Side-chain changes in a minibinder against a DUF4426 domain-containing protein

The target is a DUF4426 domain-containing protein from Gammaproteobacteria.

Target sequence: MLAKKASILAILVLFFSSYAMAGDLRTDDGYVIYYNALNTTMLPKEVARAYGIVRSKNRAMLNVSVRKGGEGSLLQTKAVLAKVTAQAVNLTGQLKKLDMRRIEEGNADQRAIYYIAVFSITNEEMWNFTINVEPENQAKVEEIKFRQQFFVD

Starting binder sequence: SEERERIEEAAAEAKQKLKKLKKRYREKKKEKKETGDDDVDEQISILRFSILDYIQEYQLLKNKLAQ

Folding the sequences together gives this model.
């Protein structure tokens, strides 16, 4: 009985966690920071081209967005400018300082702001990410740490 | 559970909206190419970032289901 439940859960986790990880951090002062790491091949080619992202099985993207307002859904939040830096360390101790660049789109009513870095990956490589986010007009820096394994098909 | 079912339904809905947004994006890009009309550029920009937002939302929901 326990082995069957563990097997079912493991299958589901492996299927979805192989390609992307996403999370959010909610702050006491009403900001929410969304982050995801995904293979660039998961982006539609037209979207990747528009953002200057080369789709490749050997490249991943870290995307960070800082939002305020909404009711707990990313889709109902308002974009906020921030200072965003990130780095990643693999299991062998290699350090990657990620070059985060800002992308802004939309208009005054429907604005998007993303902080994106693209970096090289190898199959089954495990990375420990540290993201530091300082929302505009706030003296507080929020730290996010997460671990992501990448796979190259 | 009822919470898990709601998250599964939300994930399926997000995936379906993502398919529709991708189709609309391609259609608006084609309209711009054919007409040269700059008035559609704002719509293209909004469709583009909406696609990225729904990718993020879908991934957040799938992550919750994996827990």
């Amino acid at each position: 009985m326990l082995a069957k439940k563990a097997s079912i859960l493991a299958i589901l986790v492996l299927f979805f966690s192989s390609y992307a990880m996403a999370g959010d951090l909610r702050t006491d002062d009403g900001y929410v920071i969304y982050y995801n790491a995904l293979n660039t091949t998961m982006l539609p080619k037209e979207v990747a081209r528009a953002y200057g992202i080369v789709r490749s099985k050997n490249r991943a993207m870290l995307n960070v967005s800082v939002r305020k307002g909404g009711e707990g859904s990313l889709l109902q939040t308002k974009a906020v400018l921030a200072k965003v830096t990130a780095q990643a360390v693999n299991l062998t101790g290699q350090l990657k300082k990620l070059d985060m660049r800002r992308i802004e789109e939309g208009n005054a009513d429907q604005r998007a702001i993303y902080y994106i870095a693209v970096f090289s990956i190898t199959n089954e490589e495990m990375w420990n990410f540290t993201i530091n986010v300082e929302p505009e007009n706030q003296a507080k820096v929020e730290e996010i740490k997460f671990r992501q394994q990448f796979f190259v098909d | 559970s009822e919470e898990r079912e709601r998250i599964e339904e939300a994930a399926a809905e997000a995936k379906q909206k993502l398919k529709k947004l991708k189709k609309r994006y391609r259609e608006k890009k084609k309209e711009k190419k054919e007409t040269g009309d700059d008035d559609v550029d704002e719509q293209i920009s909004i469709l583009r970032f909406s696609i990225l937002d729904y990718i993020q939302e879908y991934q957040l929901l799938k992550n919750k289901l994996a827990q």

All structures and binding outcomes described here are computed predictions, and none comes from an experiment.

(1) The starting binder is the first template, the design on which mutants are built until one improves on it. S45→G and L60→W change its second helix, where S45 hydrogen-bonds to target E105 and the G106 backbone, and L60 rests on target A22, G23 and Y34. The mutant is far less likely to bind, by the model, and is set aside. No reliable bound arrangement emerges. Loss of the serine hydroxyl or crowding by tryptophan could each be responsible.

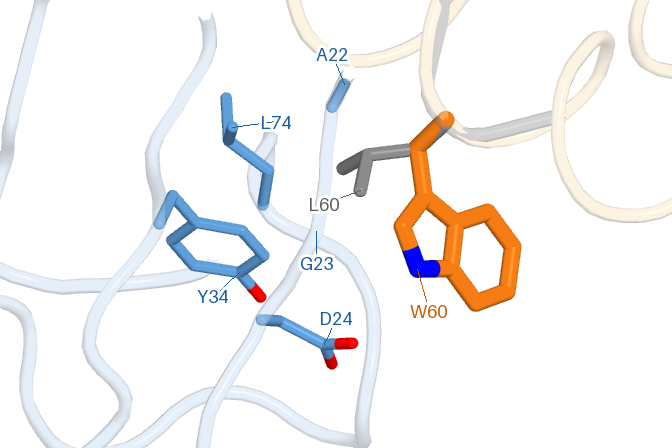
L60→W laid onto the template's pose, with the old side chain in gray, the new one in orange, and target residues including A22, G23 and Y34 in blue. Each close-up shows one of several predicted models, with close polar atoms joined by dashes; the description keeps to bonds found in a majority of the models.

(2) F49→L replaces a helix 2 ring that lies against target E105, G106, Q110, A112 and Y114, while its backbone hydrogen-bonds to Y114. The change is computed to be strongly unfavorable, so F49 stays. Leucine reaches target R111 but loses G106 and Y114, and binder I46 leaves target Q110. Since binder L52 and Q56 gain hydrogen bonds, the contacts do not readily explain so large a penalty.

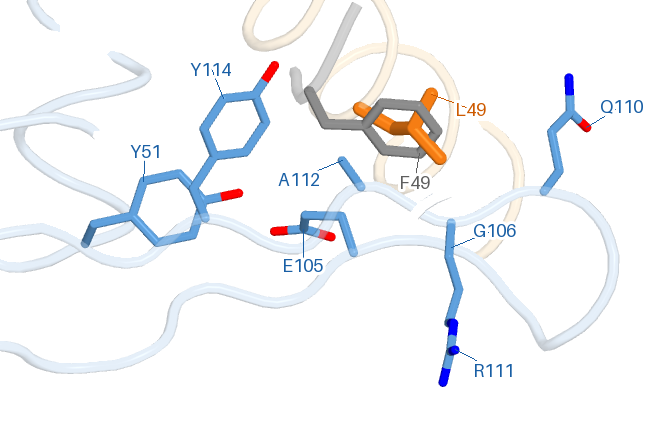
F49→L among target E105, Q110, R111, A112 and Y114.

(3) Y25→R in helix 1 is paired with I46→S in helix 2. The original residues touch target E46 and Q110, respectively. By the model, binding becomes much less likely, and the template is unchanged. R25 forms a salt bridge with target E46, but S46 only grazes target Q110. Binder D53 also loses its salt bridge to target R67, and binder S45 its bond to target G106. These losses may outweigh the new charge pair.

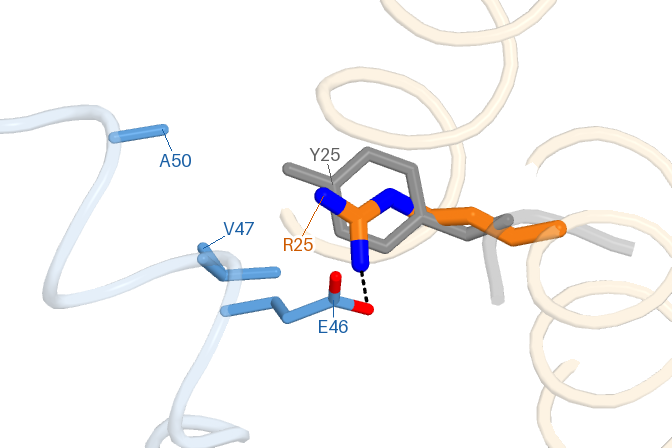
Y25→R beside target E46, V47 and A50.

(4) Q56→G removes a helix 2 side chain that sits against target N36 and L74. This single change is computed to be highly unfavorable and is dropped. Glycine makes only marginal contact with target N36 and L38, and the binder shifts, gaining contacts at target M42 and L38 while losing others at E46, G106 and Q110. Glutamine probably helps seat the helix, which glycine may also make less stable.

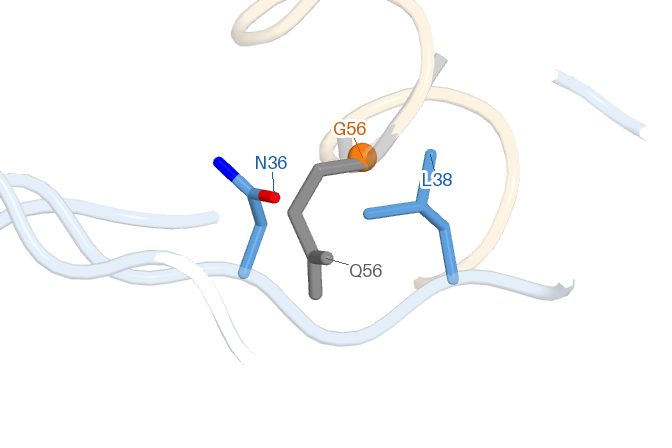
Q56→G near target N36 and L38, with the template laid onto the new pose.

(5) E42→R and L52→H both fall in helix 2. E42 touches and hydrogen-bonds to target N107, and L52 leans on target Y114. The model rates the mutant less likely to bind, and neither change is kept. H52 retains target Y114 and adds hydrogen bonds to target Y51 and N63, whereas R42 scarcely reaches N107. The cost may come from loosening that loop contact or from partly burying a polar ring in place of leucine.

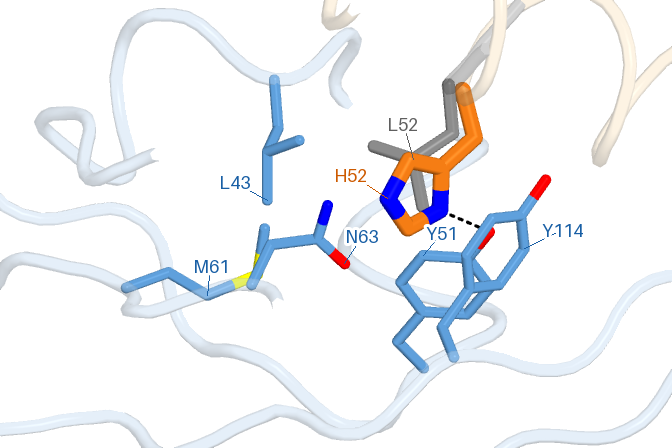
L52→H with target Y51, N63 and Y114.

(6) Y25→H alters the helix 1 contact with target E46, and I51→L alters the helix 2 contact with target P44 and V47. The mutant is about as likely to bind as the template, by the model, and does not replace it. H25 still lies on target E46, and L51 keeps V47, though not P44. Exchanging a ring for a ring and one aliphatic chain for another seems to preserve what these positions supply.

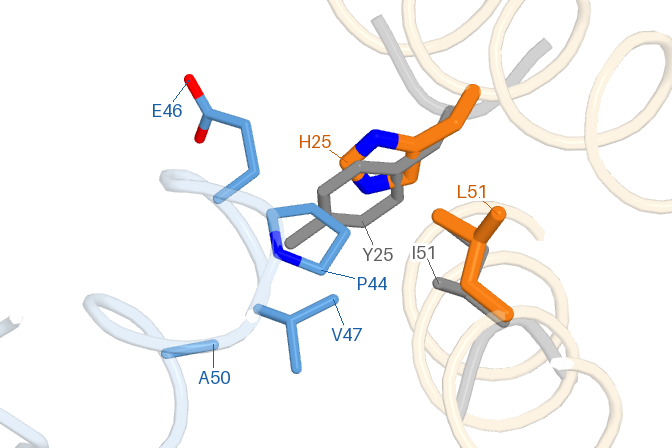
Y25→H and I51→L with target P44, E46, V47 and A50.

(7) I55→R puts a charge at a helix 2 position that only brushes target L38, M42, L43 and P44. The computed effect is strongly unfavorable, and I55 is retained. The model cannot place the mutant with confidence. Those target neighbors are all nonpolar, so arginine would probably shed water without finding a compensating partner. Even a position with little contact can restrict the choice of side chain.

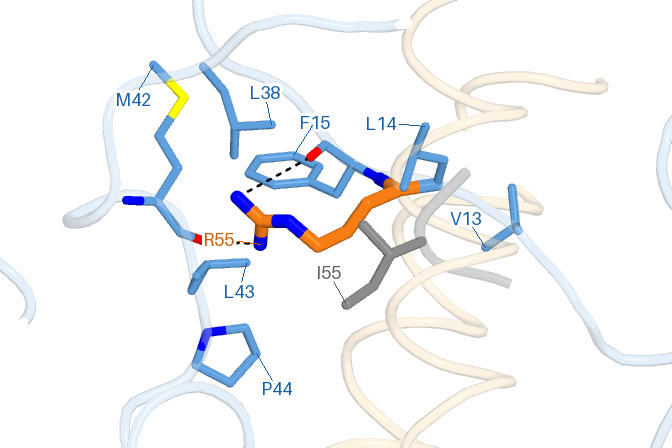
I55→R with target L38, M42, L43 and P44.

(8) D53→M and Q56→M change successive turns of helix 2. D53 forms a salt bridge with target R67, hydrogen-bonds to Y114 and touches L74, while Q56 contacts target N36 and L74. Binding is far less likely, by the model, and the template stands. No dependable complex is predicted. Methionine could suit target L74 but cannot reproduce the aspartate's polar bonds, a plausible cause that is not separable here from the loss of glutamine.

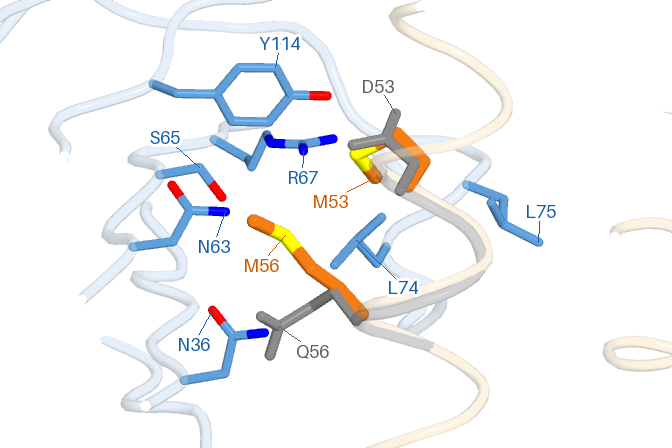
D53→M and Q56→M laid onto the template's pose, near target N36, R67, L74 and Y114.

(9) L52→Q and N63→E affect the middle and far end of helix 2, where L52 contacts target Y114 and binder N63 hydrogen-bonds to the backbone of target A22. The pair is computed to be very unfavorable and is discarded. Q52 still meets target Y114, but E63 only skims target M21 and A22. Glutamate lacks asparagine's side-chain hydrogen-bond donor, which may explain the lost bond, and glutamine may suit the aromatic neighbor less well than leucine.

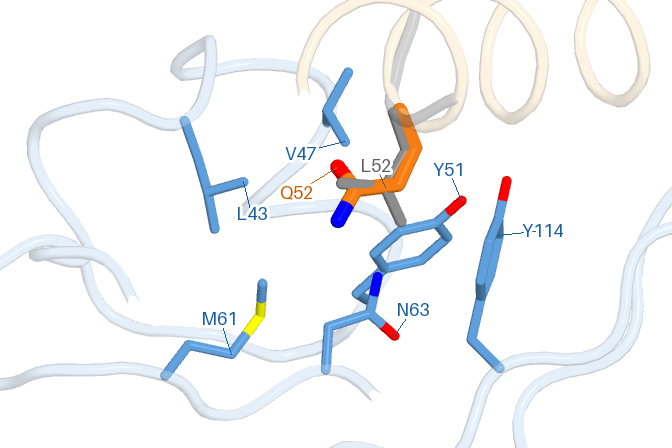
L52→Q among target L43, Y51, N63 and Y114.

(10) E42→T shortens the helix 2 residue bonded to target N107, and F49→Q replaces the ring spanning target E105, G106, Q110, A112 and Y114. This mutant is less likely to bind, by the model, and is not carried forward. T42 has no lasting contact. Q49 keeps target E105, A112 and the backbone bond to Y114, but binder S45 loses its bond to target G106. A looser hold on the target's G106–N107 loop may account for the decline.

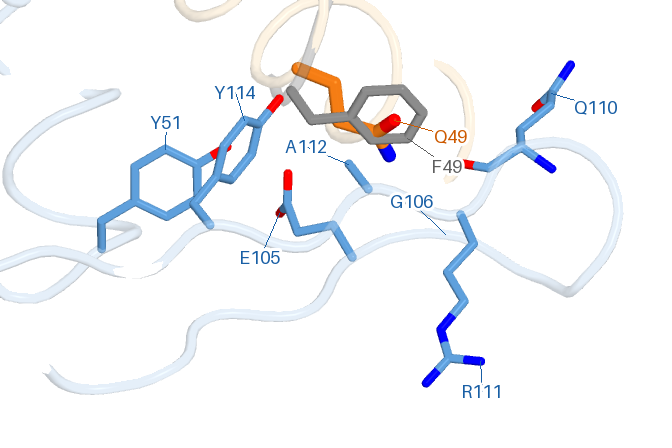
F49→Q with target E105, G106, Q110, A112 and Y114.

(11) D53→I and Q59→I add nonpolar side chains to helix 2. D53 engages target R67, L74 and Y114, whereas Q59 is only loosely in touch with target A22, N36 and M42. The combination is computed to be unfavorable, leaving the template in place. I59 nestles against target A20, M21, A22, L38 and M42, and I53 against target L74 and L75. The added packing apparently fails to offset the loss of the aspartate's salt bridge and hydrogen bond.

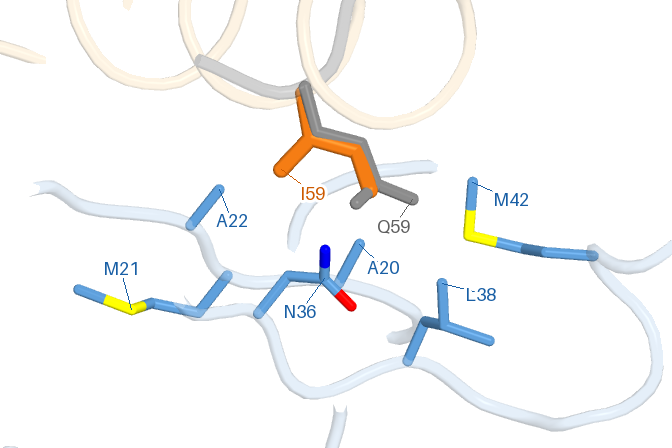
Q59→I with target A20, M21, A22, L38 and M42.

(12) D53→K and Q59→F change the same positions, the acid paired with target R67 and the glutamine near target A22, N36 and M42. The model finds this mutant much less likely to bind, and it is rejected. Its position on the target is unresolved. Lysine would face the like charge of target R67, so repulsion is a reasonable inference, although the bulk of F59 may contribute.

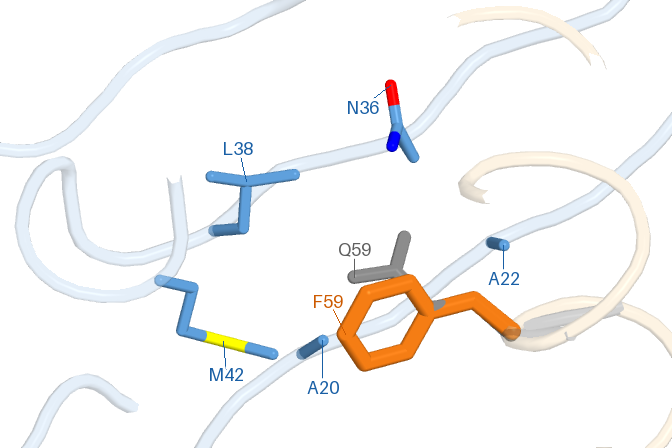
Q59→F laid onto the template's pose, beside target A22, N36, L38 and M42.

(13) R48→V and F49→D alter adjacent helix 2 residues. R48 lies along target V47, A50 and Y51 and forms a salt bridge with E105, while F49 covers target E105, A112 and their neighbors. Together the changes are computed to be strongly unfavorable, and neither is adopted. No convincing complex results. Removing a positive charge while adding a negative one beside target E105 probably creates repulsion, and both new residues are relatively poor helix formers.

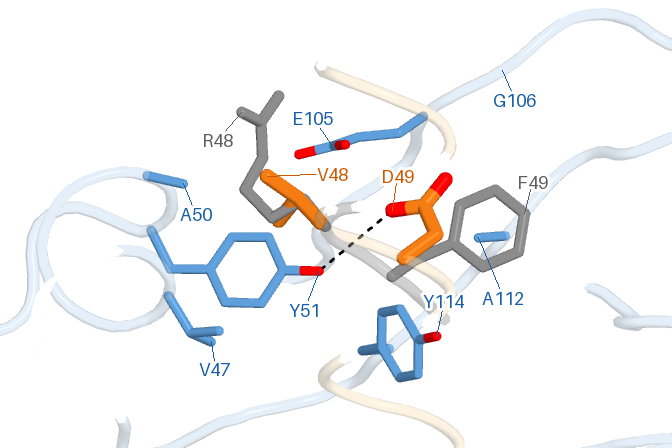
R48→V and F49→D with target V47, Y51, E105 and A112.

(14) F49→I and D53→N change helix 2 residues that both contact target Y114, with F49 also covering the area around target A112 and D53 pairing with target R67. By the model, the mutant is far less likely to bind, so the template remains. I49 touches only target E105 and A112, and N53 hardly meets target L74 or Y114. Asparagine is close to aspartate in size, suggesting that the charge matters, but the branched isoleucine may share the blame.

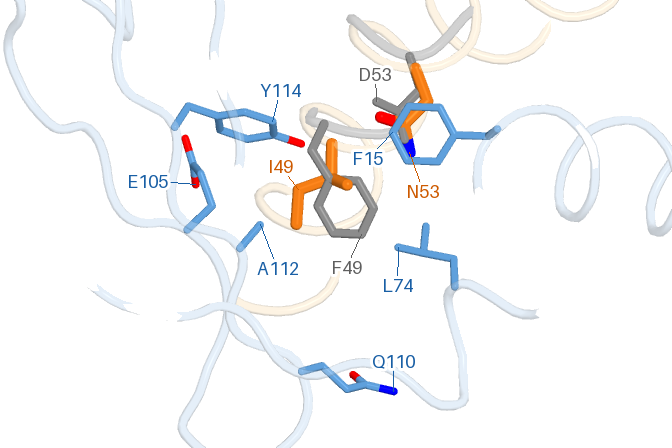
F49→I and D53→N near target L74, E105, A112 and Y114, with the template laid onto the new pose.

(15) F49→K alone exchanges the helix 2 ring on target E105, G106, Q110, A112 and Y114 for a flexible, charged chain. The change is computed to be favorable, and this mutant becomes the template. K49 keeps target Q110, A112 and the backbone bond to Y114. Binder I46 moves from target Q110 to G106, and binder Y25 gains target V47. The ring appears dispensable, but no salt bridge to target E105 is seen, and the contacts leave unclear why lysine helps where leucine hurts.

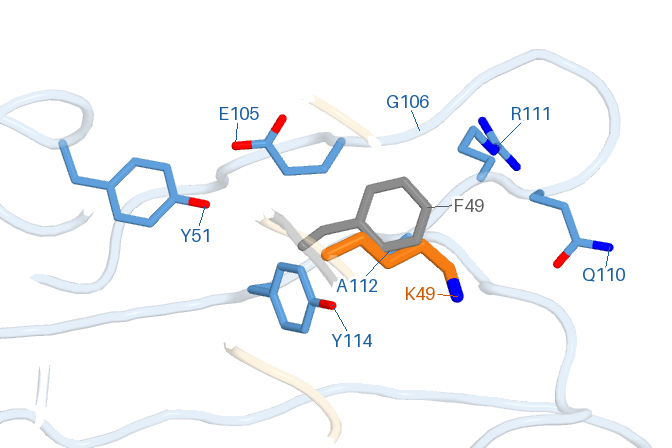
F49→K among target E105, Q110, A112 and Y114.

(16) I46→Y and D53→Y introduce aromatic rings into helix 2 of the K49 template, where I46 rests on target G106 and D53 bonds to target R67 and Y114. Modelled binding becomes much less likely, and both changes are dropped. The binder has no well-defined placement. The rings may crowd the target's loops, and the result fits a need for D53, although that residue is again changed alongside another.

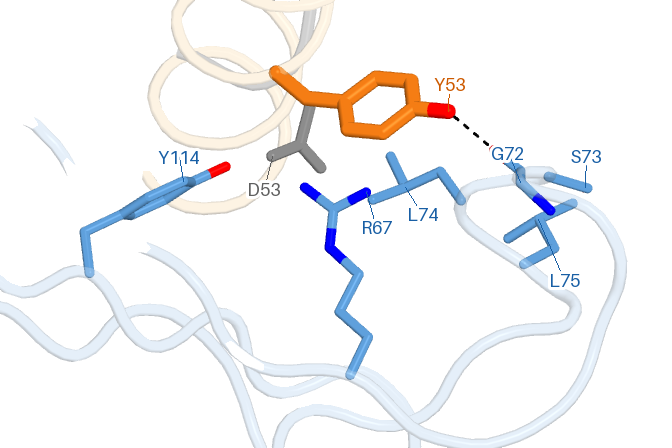
D53→Y with target R67, L74, L75 and Y114.

(17) V40→L and K49→G both lie in helix 2. V40 has no persistent target contact, while K49 touches target Q110 and A112 and bonds through its backbone to Y114. The mutant is more likely to bind, by the model, and both changes enter the template. L40 likewise makes no steady contact, and G49 just grazes target E105 and A112. The backbones of binder L52 and D53 now bond to target Y114, and binder I46 regains target Q110. Removing the side chain may let the helix settle closer, while leucine may stabilize it, but the two effects are not isolated.

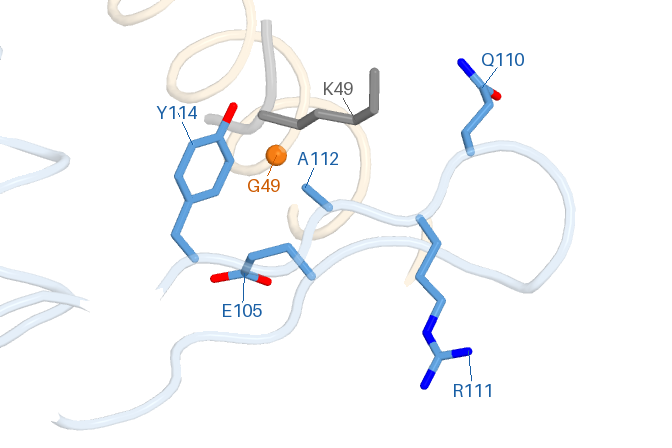
K49→G beside target E105, Q110, A112 and Y114.

(18) K22→V in helix 1 accompanies R48→M in helix 2. In this template K22 touches target P44, and R48 lies against target Y51 and E105, forming a salt bridge with the latter. The pair is computed to be favorable and is kept. V22 stays on target P44, and M48 contacts target V47, Y51 and E105. Binder S45 gains a backbone-to-backbone hydrogen bond with target G106, and binder I46 and Q59 reach target N107 and L38, respectively. Uncharged side chains may suit the nonpolar patch at target P44, V47 and Y51 well enough to repay the lost salt bridge, though neither change can be credited alone.

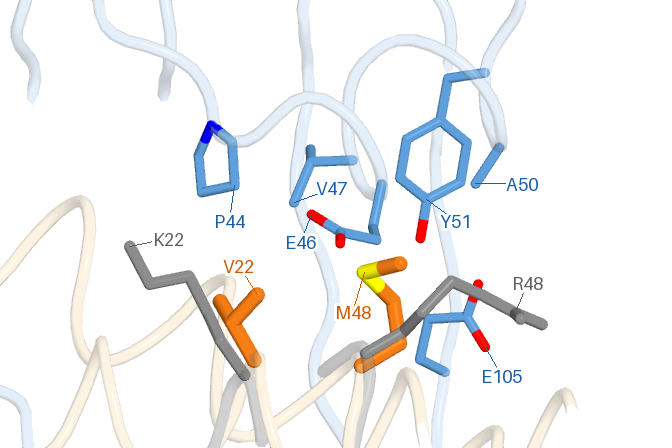
K22→V and R48→M with target P44, V47, Y51 and E105.

Mutant 18 is the best design overall. It carries K22→V, V40→L, R48→M and F49→G relative to the start and, by the model, is far more likely to bind, with a confidently predicted interface.

Final binder sequence: SEERERIEEAAAEAKQKLKKLVKRYREKKKEKKETGDDDLDEQISILMGSILDYIQEYQLLKNKLAQ

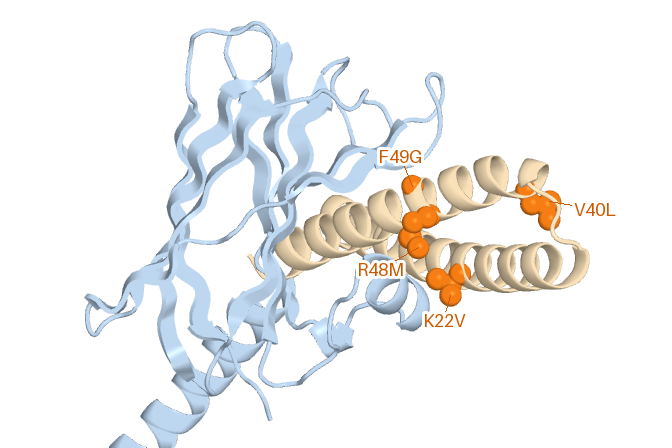
The whole final complex, with the target in pale blue, the binder in pale orange, and side chains that differ from the start as orange spheres.

The predictions favor an interface carried by helix 2 and built around a polar center. Binder D53 pairs with target R67 and hydrogen-bonds to Y114, while binder Q56 bonds to target N36, S65 and the backbones of Y34 and N63. Toward one end, binder E42, S45 and I46 hold target E105, G106 and N107. Toward the other, binder L60 covers target A22, G23, Y34 and L74, and binder N63 bonds to the target A22 backbone. Most of these preferences are inferred from paired changes.

Alongside these anchors, the model favors moderate-sized nonpolar side chains at binder positions 22, 48, 52 and 55, facing target P44, V47, Y51 and Y114. Conservative changes at binder 25 and 51 are tolerated together. Binder position 49 does best as glycine, tested with L40, and also accepts lysine, but fares poorly as leucine. The predictions argue against arginine at binder 55 and glycine at 56 and, less directly, against replacing D53, placing an acid at 49, or trading the polar anchors for extra nonpolar contact.